The target was an SMI1/KNR4 family protein from Micrococcales.

Target sequence: MTQRPALPELYERMVEAELTEIHPWALLLGDKWEHRATHIEEVFPGWEIVPFARRTDNDDVACWDGHRVVLIDDYDLMRDNGVVRRHVMREYPSMDEWLHTAVQDFIEFGPL

Starting antibody Fv, with the heavy and light chains each numbered sequentially: VH: EVQLVESGGGLVQPGGSLRLSCAASGFDVGGSHMNWVRQAPGKGLEWVSYIDSDGDEIYYADSVKGRFTISRDNAKNSLYLQMNSLRAEDTAVYYCARHGKVSSDGKSFLRIAYWGQGTLVTVSS VL: DIVMTQSPLSLPVTPGEPASISCRSSQSVIWRSGYNYLDWYLQKPGQSPQLLIYLASNRYSGVPDRFSGSGSGTDFTLKISRVEAEDVGVYYCMQALRLYTFGQGTRLEIK

Folding the sequences together gives this model.
Amino acid sequence: MTQRPALPELYERMVEAELTEIHPWALLLGDKWEHRATHIEEVFPGWEIVPFARRTDNDDVACWDGHRVVLIDDYDLMRDNGVVRRHVMREYPSMDEWLHTAVQDFIEFGPL
Amino acid sequence: EVQLVESGGGLVQPGGSLRLSCAASGFDVGGSHMNWVRQAPGKGLEWVSYIDSDGDEIYYADSVKGRFTISRDNAKNSLYLQMNSLRAEDTAVYYCARHGKVSSDGKSFLRIAYWGQGTLVTVSS
Amino acid sequence: DIVMTQSPLSLPVTPGEPASISCRSSQSVIWRSGYNYLDWYLQKPGQSPQLLIYLASNRYSGVPDRFSGSGSGTDFTLKISRVEAEDVGVYYCMQALRLYTFGQGTRLEIK
Repeated sequence: MTQRPALPELYERMVEAELTEIHPWALLLGDKWEHRATHIEEVFPGWEIVPFARRTDNDDVACWDGHRVVLIDDYDLMRDNGVVRRHVMREYPSMDEWLHTAVQDFIEFGPL
Repeated sequence: EVQLVESGGGLVQPGGSLRLSCAASGFDVGGSHMNWVRQAPGKGLEWVSYIDSDGDEIYYADSVKGRFTISRDNAKNSLYLQMNSLRAEDTAVYYCARHGKVSSDGKSFLRIAYWGQGTLVTVSS
Repeated sequence: DIVMTQSPLSLPVTPGEPASISCRSSQSVIWRSGYNYLDWYLQKPGQSPQLLIYLASNRYSGVPDRFSGSGSGTDFTLKISRVEAEDVGVYYCMQALRLYTFGQGTRLEIK
């Protein structure tokens, strides 16, 4: 059994307000969170990151590491000498900064 | 090394059914965006069907809607195409294809990048 | 439905000479962000298709720099600066804005 670790207050406010999709981003809630968190631990054992959103058109996963948001891909792995690398594709200094980008992604890539 | 190997093609009469399989290695099907694309003999490429990484979004070409069903089995790392009510115009080589992640201007995109060798389906009386 | 039209349908080329293939879409393939959802594929004789160019102008990994893509909106061009014998095959453009639609193909041949 897994229990989601604490995320910044902004995230909880988004969930409370039912702001759970900013296409192409979707929050990882319930079973989708459990599935993703389990997979991330399998692929990146011991990496203390908490997935919280997935970009549905490219499979970027936004994770909170306690200090910042990191974007990862847990299915298109990079390896160093056969060992899976903890590759961070992009980072944001706060969840606020990630949210600004998520809104911009909606403007640029959202539904017609 | 990403590999896709299609199987299950063959000769079938109009109105019949076939199930195509695509065995994947070097990546997990369950986290991938997958397609079927076909090519009638001597003709061009035609997209057939798509399934997203979660299975939440599934799309079909109009020419196959209601007759074909895309699915996958993550435990077997395989993609499937169930083809029912087959018609002569469904005769083609069927390719299994995977999206790969590419970048432009520092942003990530998914493009159809990996293809299997294809399996031939012939619908003929 | 977005219709993709290629020209020419057959393209004989002398080795070492340039080649140019046109692709036109019936509707703009630009999303709001300005990205052109237009990709190019090559199918060599007896082989599966391979991705050459994505988003109009980006070369896919391993594609030689003699291949280049250009264009925007509805008009796109694939250029080969110096055709080599290994470049023979059928070239397809594909729109990826609304599902996927391929052009009818351009057969490149050495003459």

All structures and binding effects reported here were computed rather than measured and, however plausible, remain predictions.

## Round 1: heavy K107L

The heavy K107L variant was predicted to destabilize binding relative to the starting design, which served as the template. Heavy Lys107, in CDR-H3, had formed a salt bridge with target Glu108 and rested against target Phe109. The leucine variant could not be placed reliably on the target. Leucine retains hydrocarbon bulk but has no charge, so it was probably a poorer neighbor for the glutamate. The change was discarded.

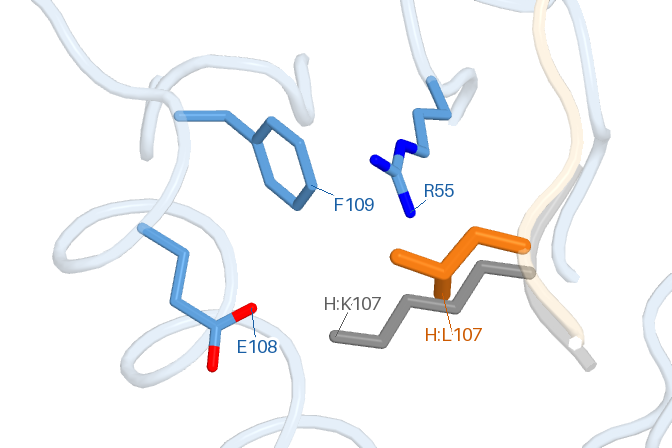
Heavy K107L near target Arg55, Glu108 and Phe109, with the old side chain in gray, the new one in orange and target residues in blue. Dashes in these pictures mark polar contacts in a single prediction; a bond that most other predictions lack is treated as absent in the text.

## Round 2: heavy K101R

Judged against the template, the predicted effect of heavy K101R on binding was neutral. Heavy Lys101, in CDR-H3, had formed salt bridges with target Asp60 and Asp73 and a hydrogen bond to the backbone of target Asn58. Arginine preserved all three and added packing against target Asp73 and Met89. This acidic site appeared to accept either long, basic side chain, with no evident reward for the extra packing, and lysine was retained.

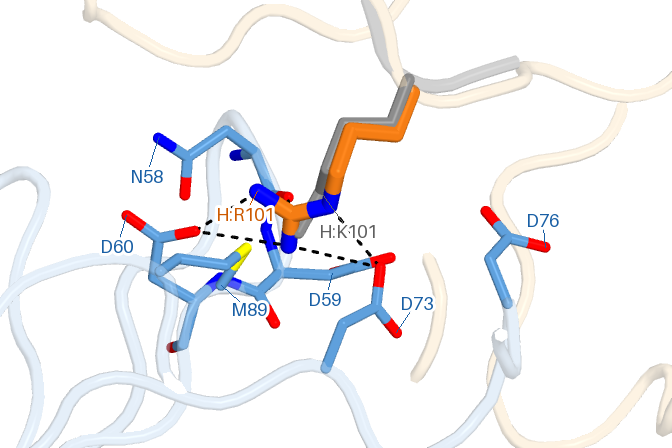
Heavy K101R among target Asn58, Asp60, Asp73 and Met89.

## Round 3: heavy K101N

According to the structural model, heavy K101N greatly decreased binding, and no dependable bound arrangement emerged. Asparagine can donate hydrogen bonds, but it is short and neutral and cannot replace the salt bridges to target Asp60 and Asp73. Together with the arginine result, this suggested that the site required positive charge on a long side chain. The template was unchanged.

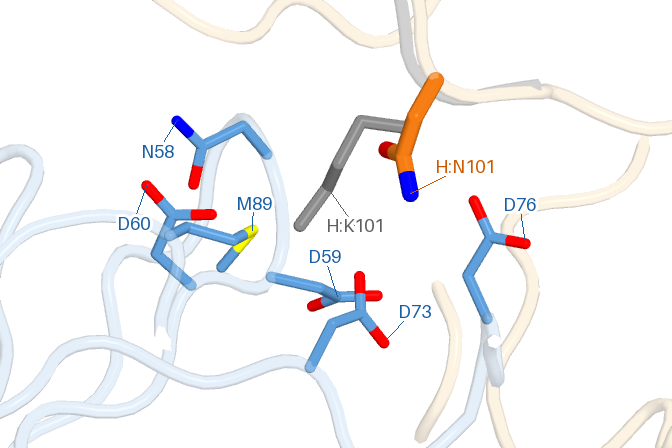
Heavy K101N overlaid on the template's pose, near target Asn58, Asp60 and Asp73.

## Round 4: heavy L110I

With heavy L110I, predicted binding stayed level with the template. Heavy Leu110, in CDR-H3, had lain against the target loop residues Asp57 and Asn58, and isoleucine did the same, although heavy His33 lost its packing against target Asp59. The two isomers have similar volume and hydrophobicity, which probably made them interchangeable here. Leucine was kept.

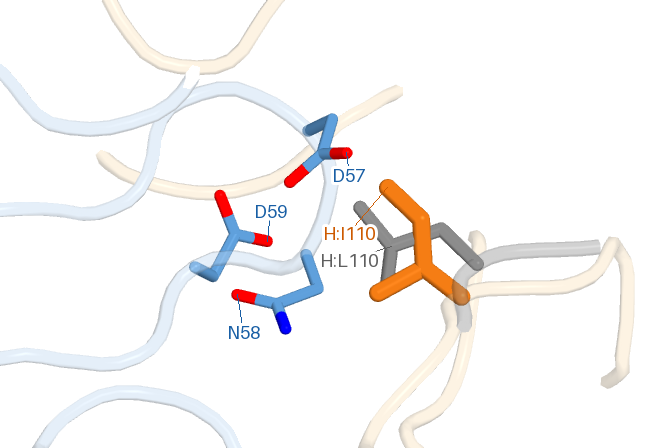
Heavy L110I beside target Asp57, Asn58 and Asp59.

## Round 5: light Y37V

Incorporating light Y37V was expected to reduce affinity. Light Tyr37, in CDR-L1, had only grazed target Phe109, yet the valine variant had no well-defined position on the target. So marginal a contact did not explain the loss. The aromatic ring may have supported the neighboring antibody loops in a way that the smaller valine could not. The change was not adopted.

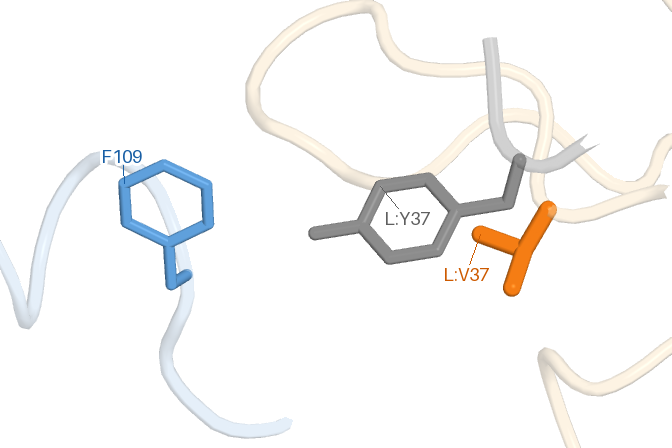
Light Y37V near target Phe109.

## Round 6: heavy L110H

The heavy L110H variant was predicted to be strongly destabilizing for binding. The packing of heavy Leu110 against target Asp57 and Asn58 gave way to an uncertain binding geometry. Since isoleucine had been tolerated, the position seemed to need an aliphatic shape that a flat, polar imidazole did not supply, even though the adjacent target residues were themselves polar. Leucine again remained.

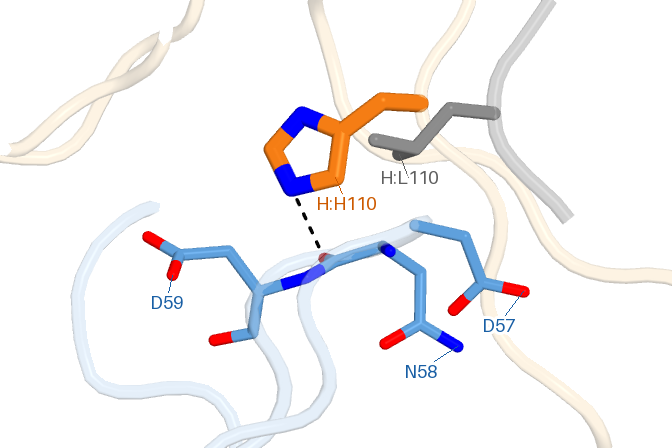
Heavy L110H beside target Asp57, Asn58 and Asp59.

## Round 7: heavy S108L

The computed effect of heavy S108L was a large reduction in binding relative to the template. Heavy Ser108, in CDR-H3, had sat against target Asn58 and hydrogen-bonded to it through its own backbone. With leucine, the model did not settle on a credible complex. A backbone bond requires close approach, and the larger side chain may have prevented this or distorted the loop. Serine was retained.

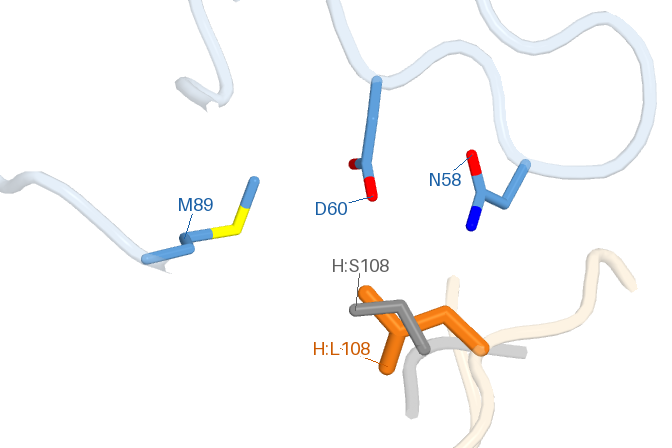
Heavy S108L near target Asn58, Asp60 and Met89.

## Round 8: light S33G

In the structural model, light S33G left binding essentially unaffected. Light Ser33, in CDR-L1, had packed against target Glu108, whereas glycine formed a hydrogen bond between its main chain and that of the same residue. One modest contact apparently compensated for the other, suggesting that the serine hydroxyl was dispensable. The template was not updated.

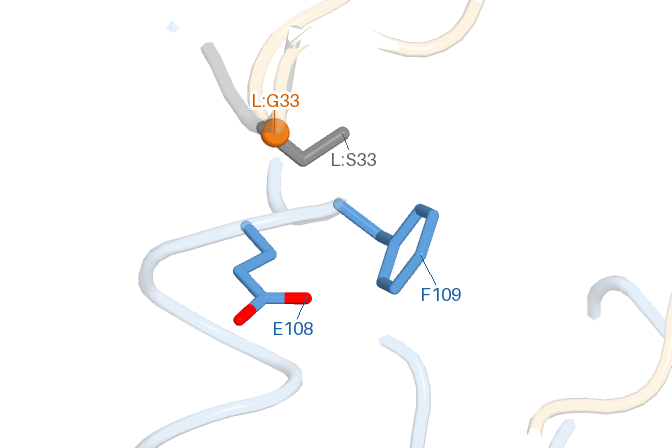
Light S33G beside target Glu108 and Phe109.

## Round 9: light R98D

For light R98D, predicted binding was about equal to that of the template. Light Arg98, in CDR-L3, had only brushed Leu112, the last residue of the target, and aspartate made no persistent contact. Tolerance of a full charge reversal suggested that this position lay at the margin of the interface. The change was not carried forward.

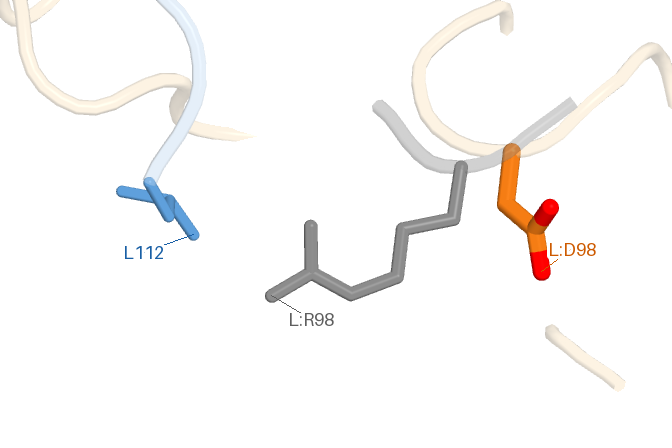
Light R98D near target Leu112.

## Round 10: heavy F109Y

Introducing heavy F109Y was expected to reduce affinity sharply. Heavy Phe109, in CDR-H3, had packed against the target's own Phe109, and the tyrosine variant could not be positioned with confidence. The only addition was a hydroxyl group, so the ring probably occupied a close-fitting, nonpolar environment with no room or hydrogen-bonding partner for it. Phenylalanine was kept.

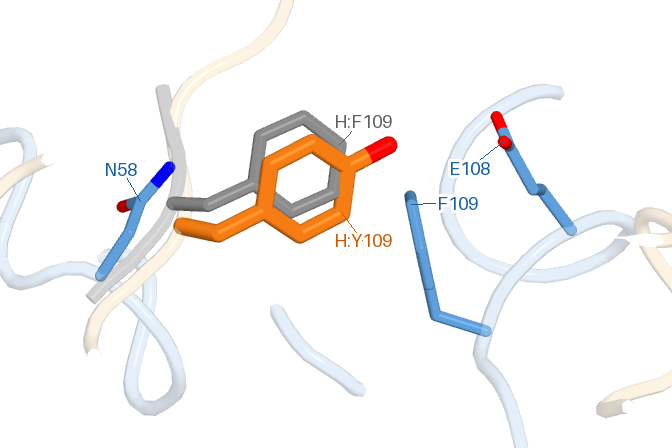
Heavy F109Y near target Asn58, Glu108 and Phe109.

## Round 11: heavy H33K

The heavy H33K variant was predicted to stabilize binding. Heavy His33, in CDR-H1, had packed against target Asp59 and hydrogen-bonded to it. Lysine formed a salt bridge with that aspartate and also reached the backbone of target Thr56. Elsewhere, heavy Leu110 gained contact with target Asp59, while heavy Ser53 lost its hydrogen bond to target Arg54. A full positive charge probably complemented the carboxylate better than a largely neutral histidine had. This variant became the template.

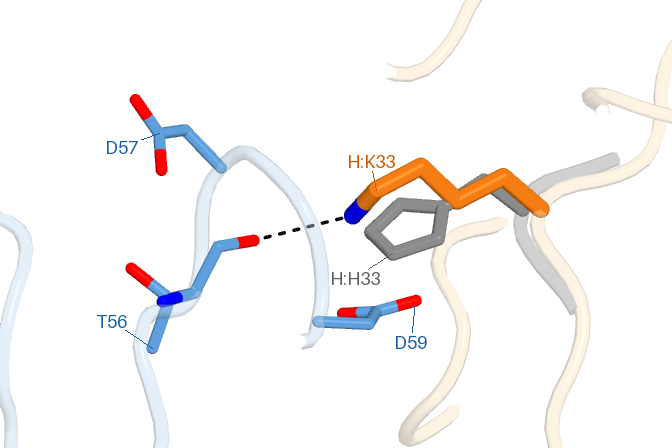
Heavy H33K beside target Thr56, Asp57 and Asp59.

## Round 12: light W31R

Judged against the updated template, the predicted effect of light W31R on binding was an improvement. Light Trp31, in CDR-L1, had packed against target Phe109 and Leu112 and hydrogen-bonded to the backbone of target Phe109. Arginine kept these contacts and added a bond to the backbone of target Gly110, plausibly because its guanidinium group offers several donors to exposed carbonyls.

Neighboring contacts also shifted. Light Arg32 exchanged a bond to the target backbone at Gly110 for one at Ile107, and light Leu97 replaced it in packing against target Leu112. Heavy Lys107 lost its salt bridge to target Glu108, indicating that this pairing was not indispensable. The change joined heavy H33K in the template.

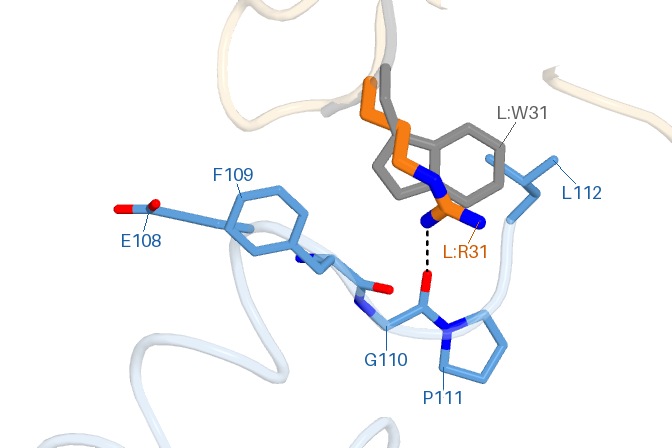
Light W31R along target residues Glu108 to Leu112.

## Round 13: heavy D56K

According to the model, heavy D56K decreased binding by a wide margin. Heavy Asp56, in CDR-H2, had formed a salt bridge with Lys32 on a target helix, and the lysine variant yielded no reliable complex. The reversal presumably turned attraction into repulsion. Added positive charge had suited target Asp59 but appeared mismatched to this basic part of the surface. Aspartate was retained.

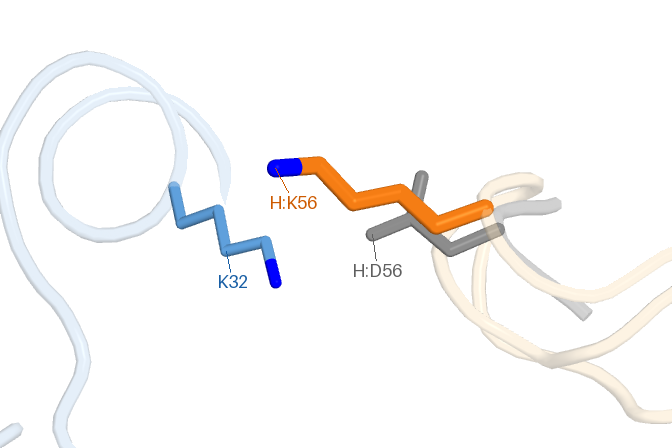
Heavy D56K opposite target Lys32.

## Round 14: heavy R98F

With heavy R98F, predicted binding fell far below that of the template. Heavy Arg98, at the base of CDR-H3, had formed a salt bridge with target Asp76. The placement of the phenylalanine variant was uncertain. An uncharged ring could not pair with the carboxylate, and it may also have disturbed the conformation of the antibody loop. The change was discarded.

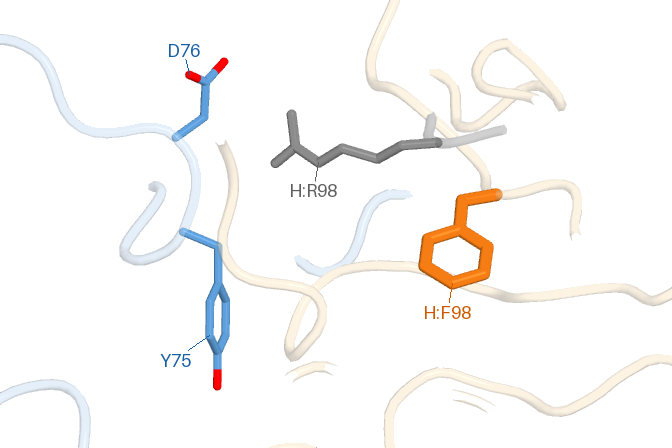
Heavy R98F near target Tyr75 and Asp76.

## Round 15: heavy K33F

Incorporating heavy K33F was expected to lower affinity markedly. Despite lying near the similarly charged target Arg54, heavy Lys33 had paired with target Asp59, bonded to the backbone of target Thr56 and touched target Asp57. Phenylalanine offered only packing, against target Asp57, Asn58 and Asp59. Heavy Asp28, Asp54 and Lys101 also lost contacts with target Tyr75, Lys32 and Asn58, respectively. The order of lysine, histidine and then phenylalanine suggested that this site valued charge and hydrogen bonding over ring surface. Lysine stayed in the template.

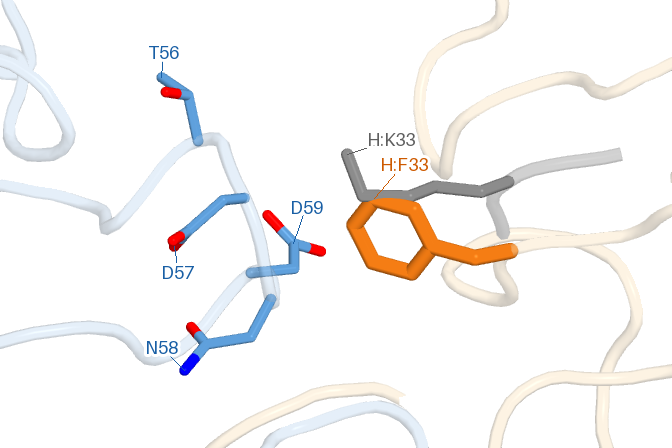
Heavy K33F beside target residues Thr56 to Asp59.

## Round 16: light L97W

The light L97W variant was predicted to destabilize binding severely. Light Leu97, in CDR-L3, had packed against target Leu112, as did tryptophan. However, light Arg31 lost its packing on target Phe109 and its bonds to the backbone of target Phe109 and Gly110. The bulky indole probably disrupted that arrangement. The return of contacts between heavy Lys107 and target Glu108, and between light Arg32 and target Leu112, did not compensate. Leucine was kept.

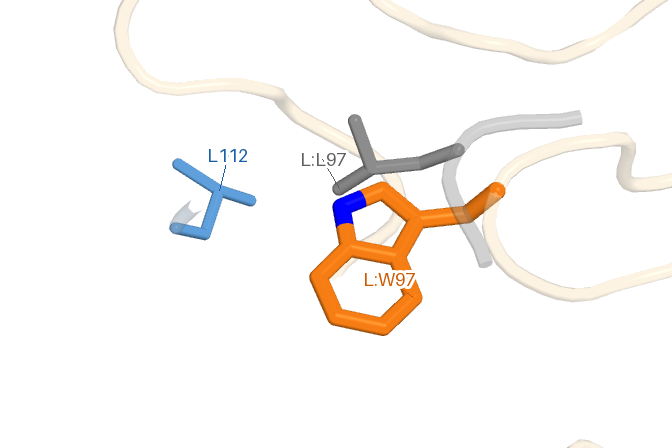
Light L97W beside target Leu112.

## Round 17: heavy G31Y

Relative to the template, the computed effect of heavy G31Y on binding was a large improvement. Heavy Gly31, in CDR-H1, had made only glancing contact with target Asp59 and Tyr75. Tyrosine packed against His35 and His39 on a target helix and hydrogen-bonded to the backbone of the former. The backbone of heavy Gly30 also bonded to target His35, and heavy Ser32 took over the packing on target Tyr75 from heavy Asp28, which now lay near the similarly charged target Glu42. Engaging the helix with an aromatic, hydrogen-bonding side chain apparently outweighed any repulsion. The change was adopted.

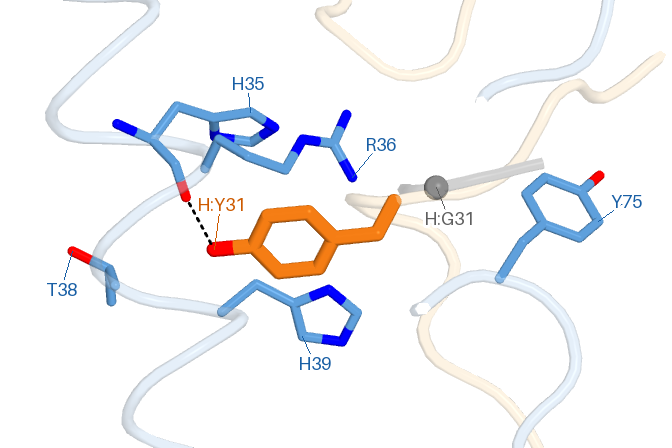
Heavy G31Y near target His35, Arg36, Thr38, His39 and Tyr75.

## Final design and target preferences

The best design combined heavy H33K, light W31R and heavy G31Y. It was predicted to bind far better than the starting antibody, with a confidently modelled interface.

Final sequence: VH: EVQLVESGGGLVQPGGSLRLSCAASGFDVGYSKMNWVRQAPGKGLEWVSYIDSDGDEIYYADSVKGRFTISRDNAKNSLYLQMNSLRAEDTAVYYCARHGKVSSDGKSFLRIAYWGQGTLVTVSS VL: DIVMTQSPLSLPVTPGEPASISCRSSQSVIRRSGYNYLDWYLQKPGQSPQLLIYLASNRYSGVPDRFSGSGSGTDFTLKISRVEAEDVGVYYCMQALRLYTFGQGTRLEIK

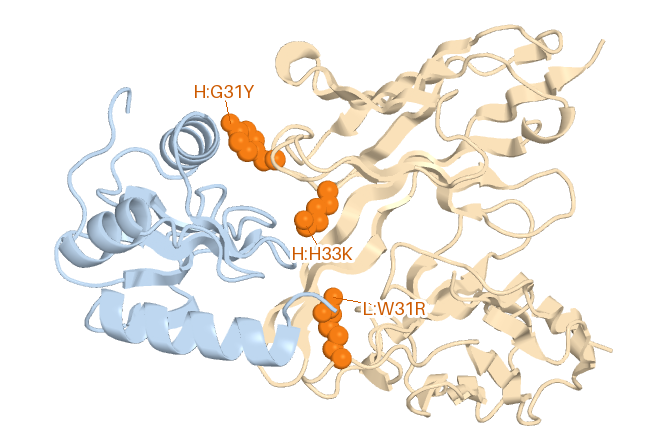
The final complex, with the target in pale blue, the antibody in pale orange and side chains that differ from the start as orange spheres.

The predictions favored matching charge patch by patch. The acidic region of the target called for long, basic side chains: heavy Lys33 at target Asp59, lysine or arginine at heavy position 101 for target Asp60 and Asp73, and heavy Arg98 at target Asp76. The basic region was met by acids, with heavy Asp56 opposite target Lys32. Heavy Asp52 and Asp54 also paired with target Arg54, although neither was varied.

Elsewhere, the predictions favored tyrosine at heavy position 31 against target His35 and His39, and a small residue at heavy 108 with leucine or isoleucine at heavy 110 beside target Asn58. The target's C-terminal segment was best served by heavy Phe109 on its phenylalanine, light Arg31 on its backbone and light Leu97 on its terminal leucine. Heavy Lys107 and light Tyr37 were also worth preserving, whereas light positions 33 and 98 tolerated the changes tried.

The predictions disfavored removing or reversing the charges at heavy positions 33, 56, 98 and 101, introducing polar rings at heavy 109 or 110, and adding bulk at heavy 108 or light 97. A large ring helped where glycine had left a target surface unused, but not where it replaced a salt bridge or an existing close fit.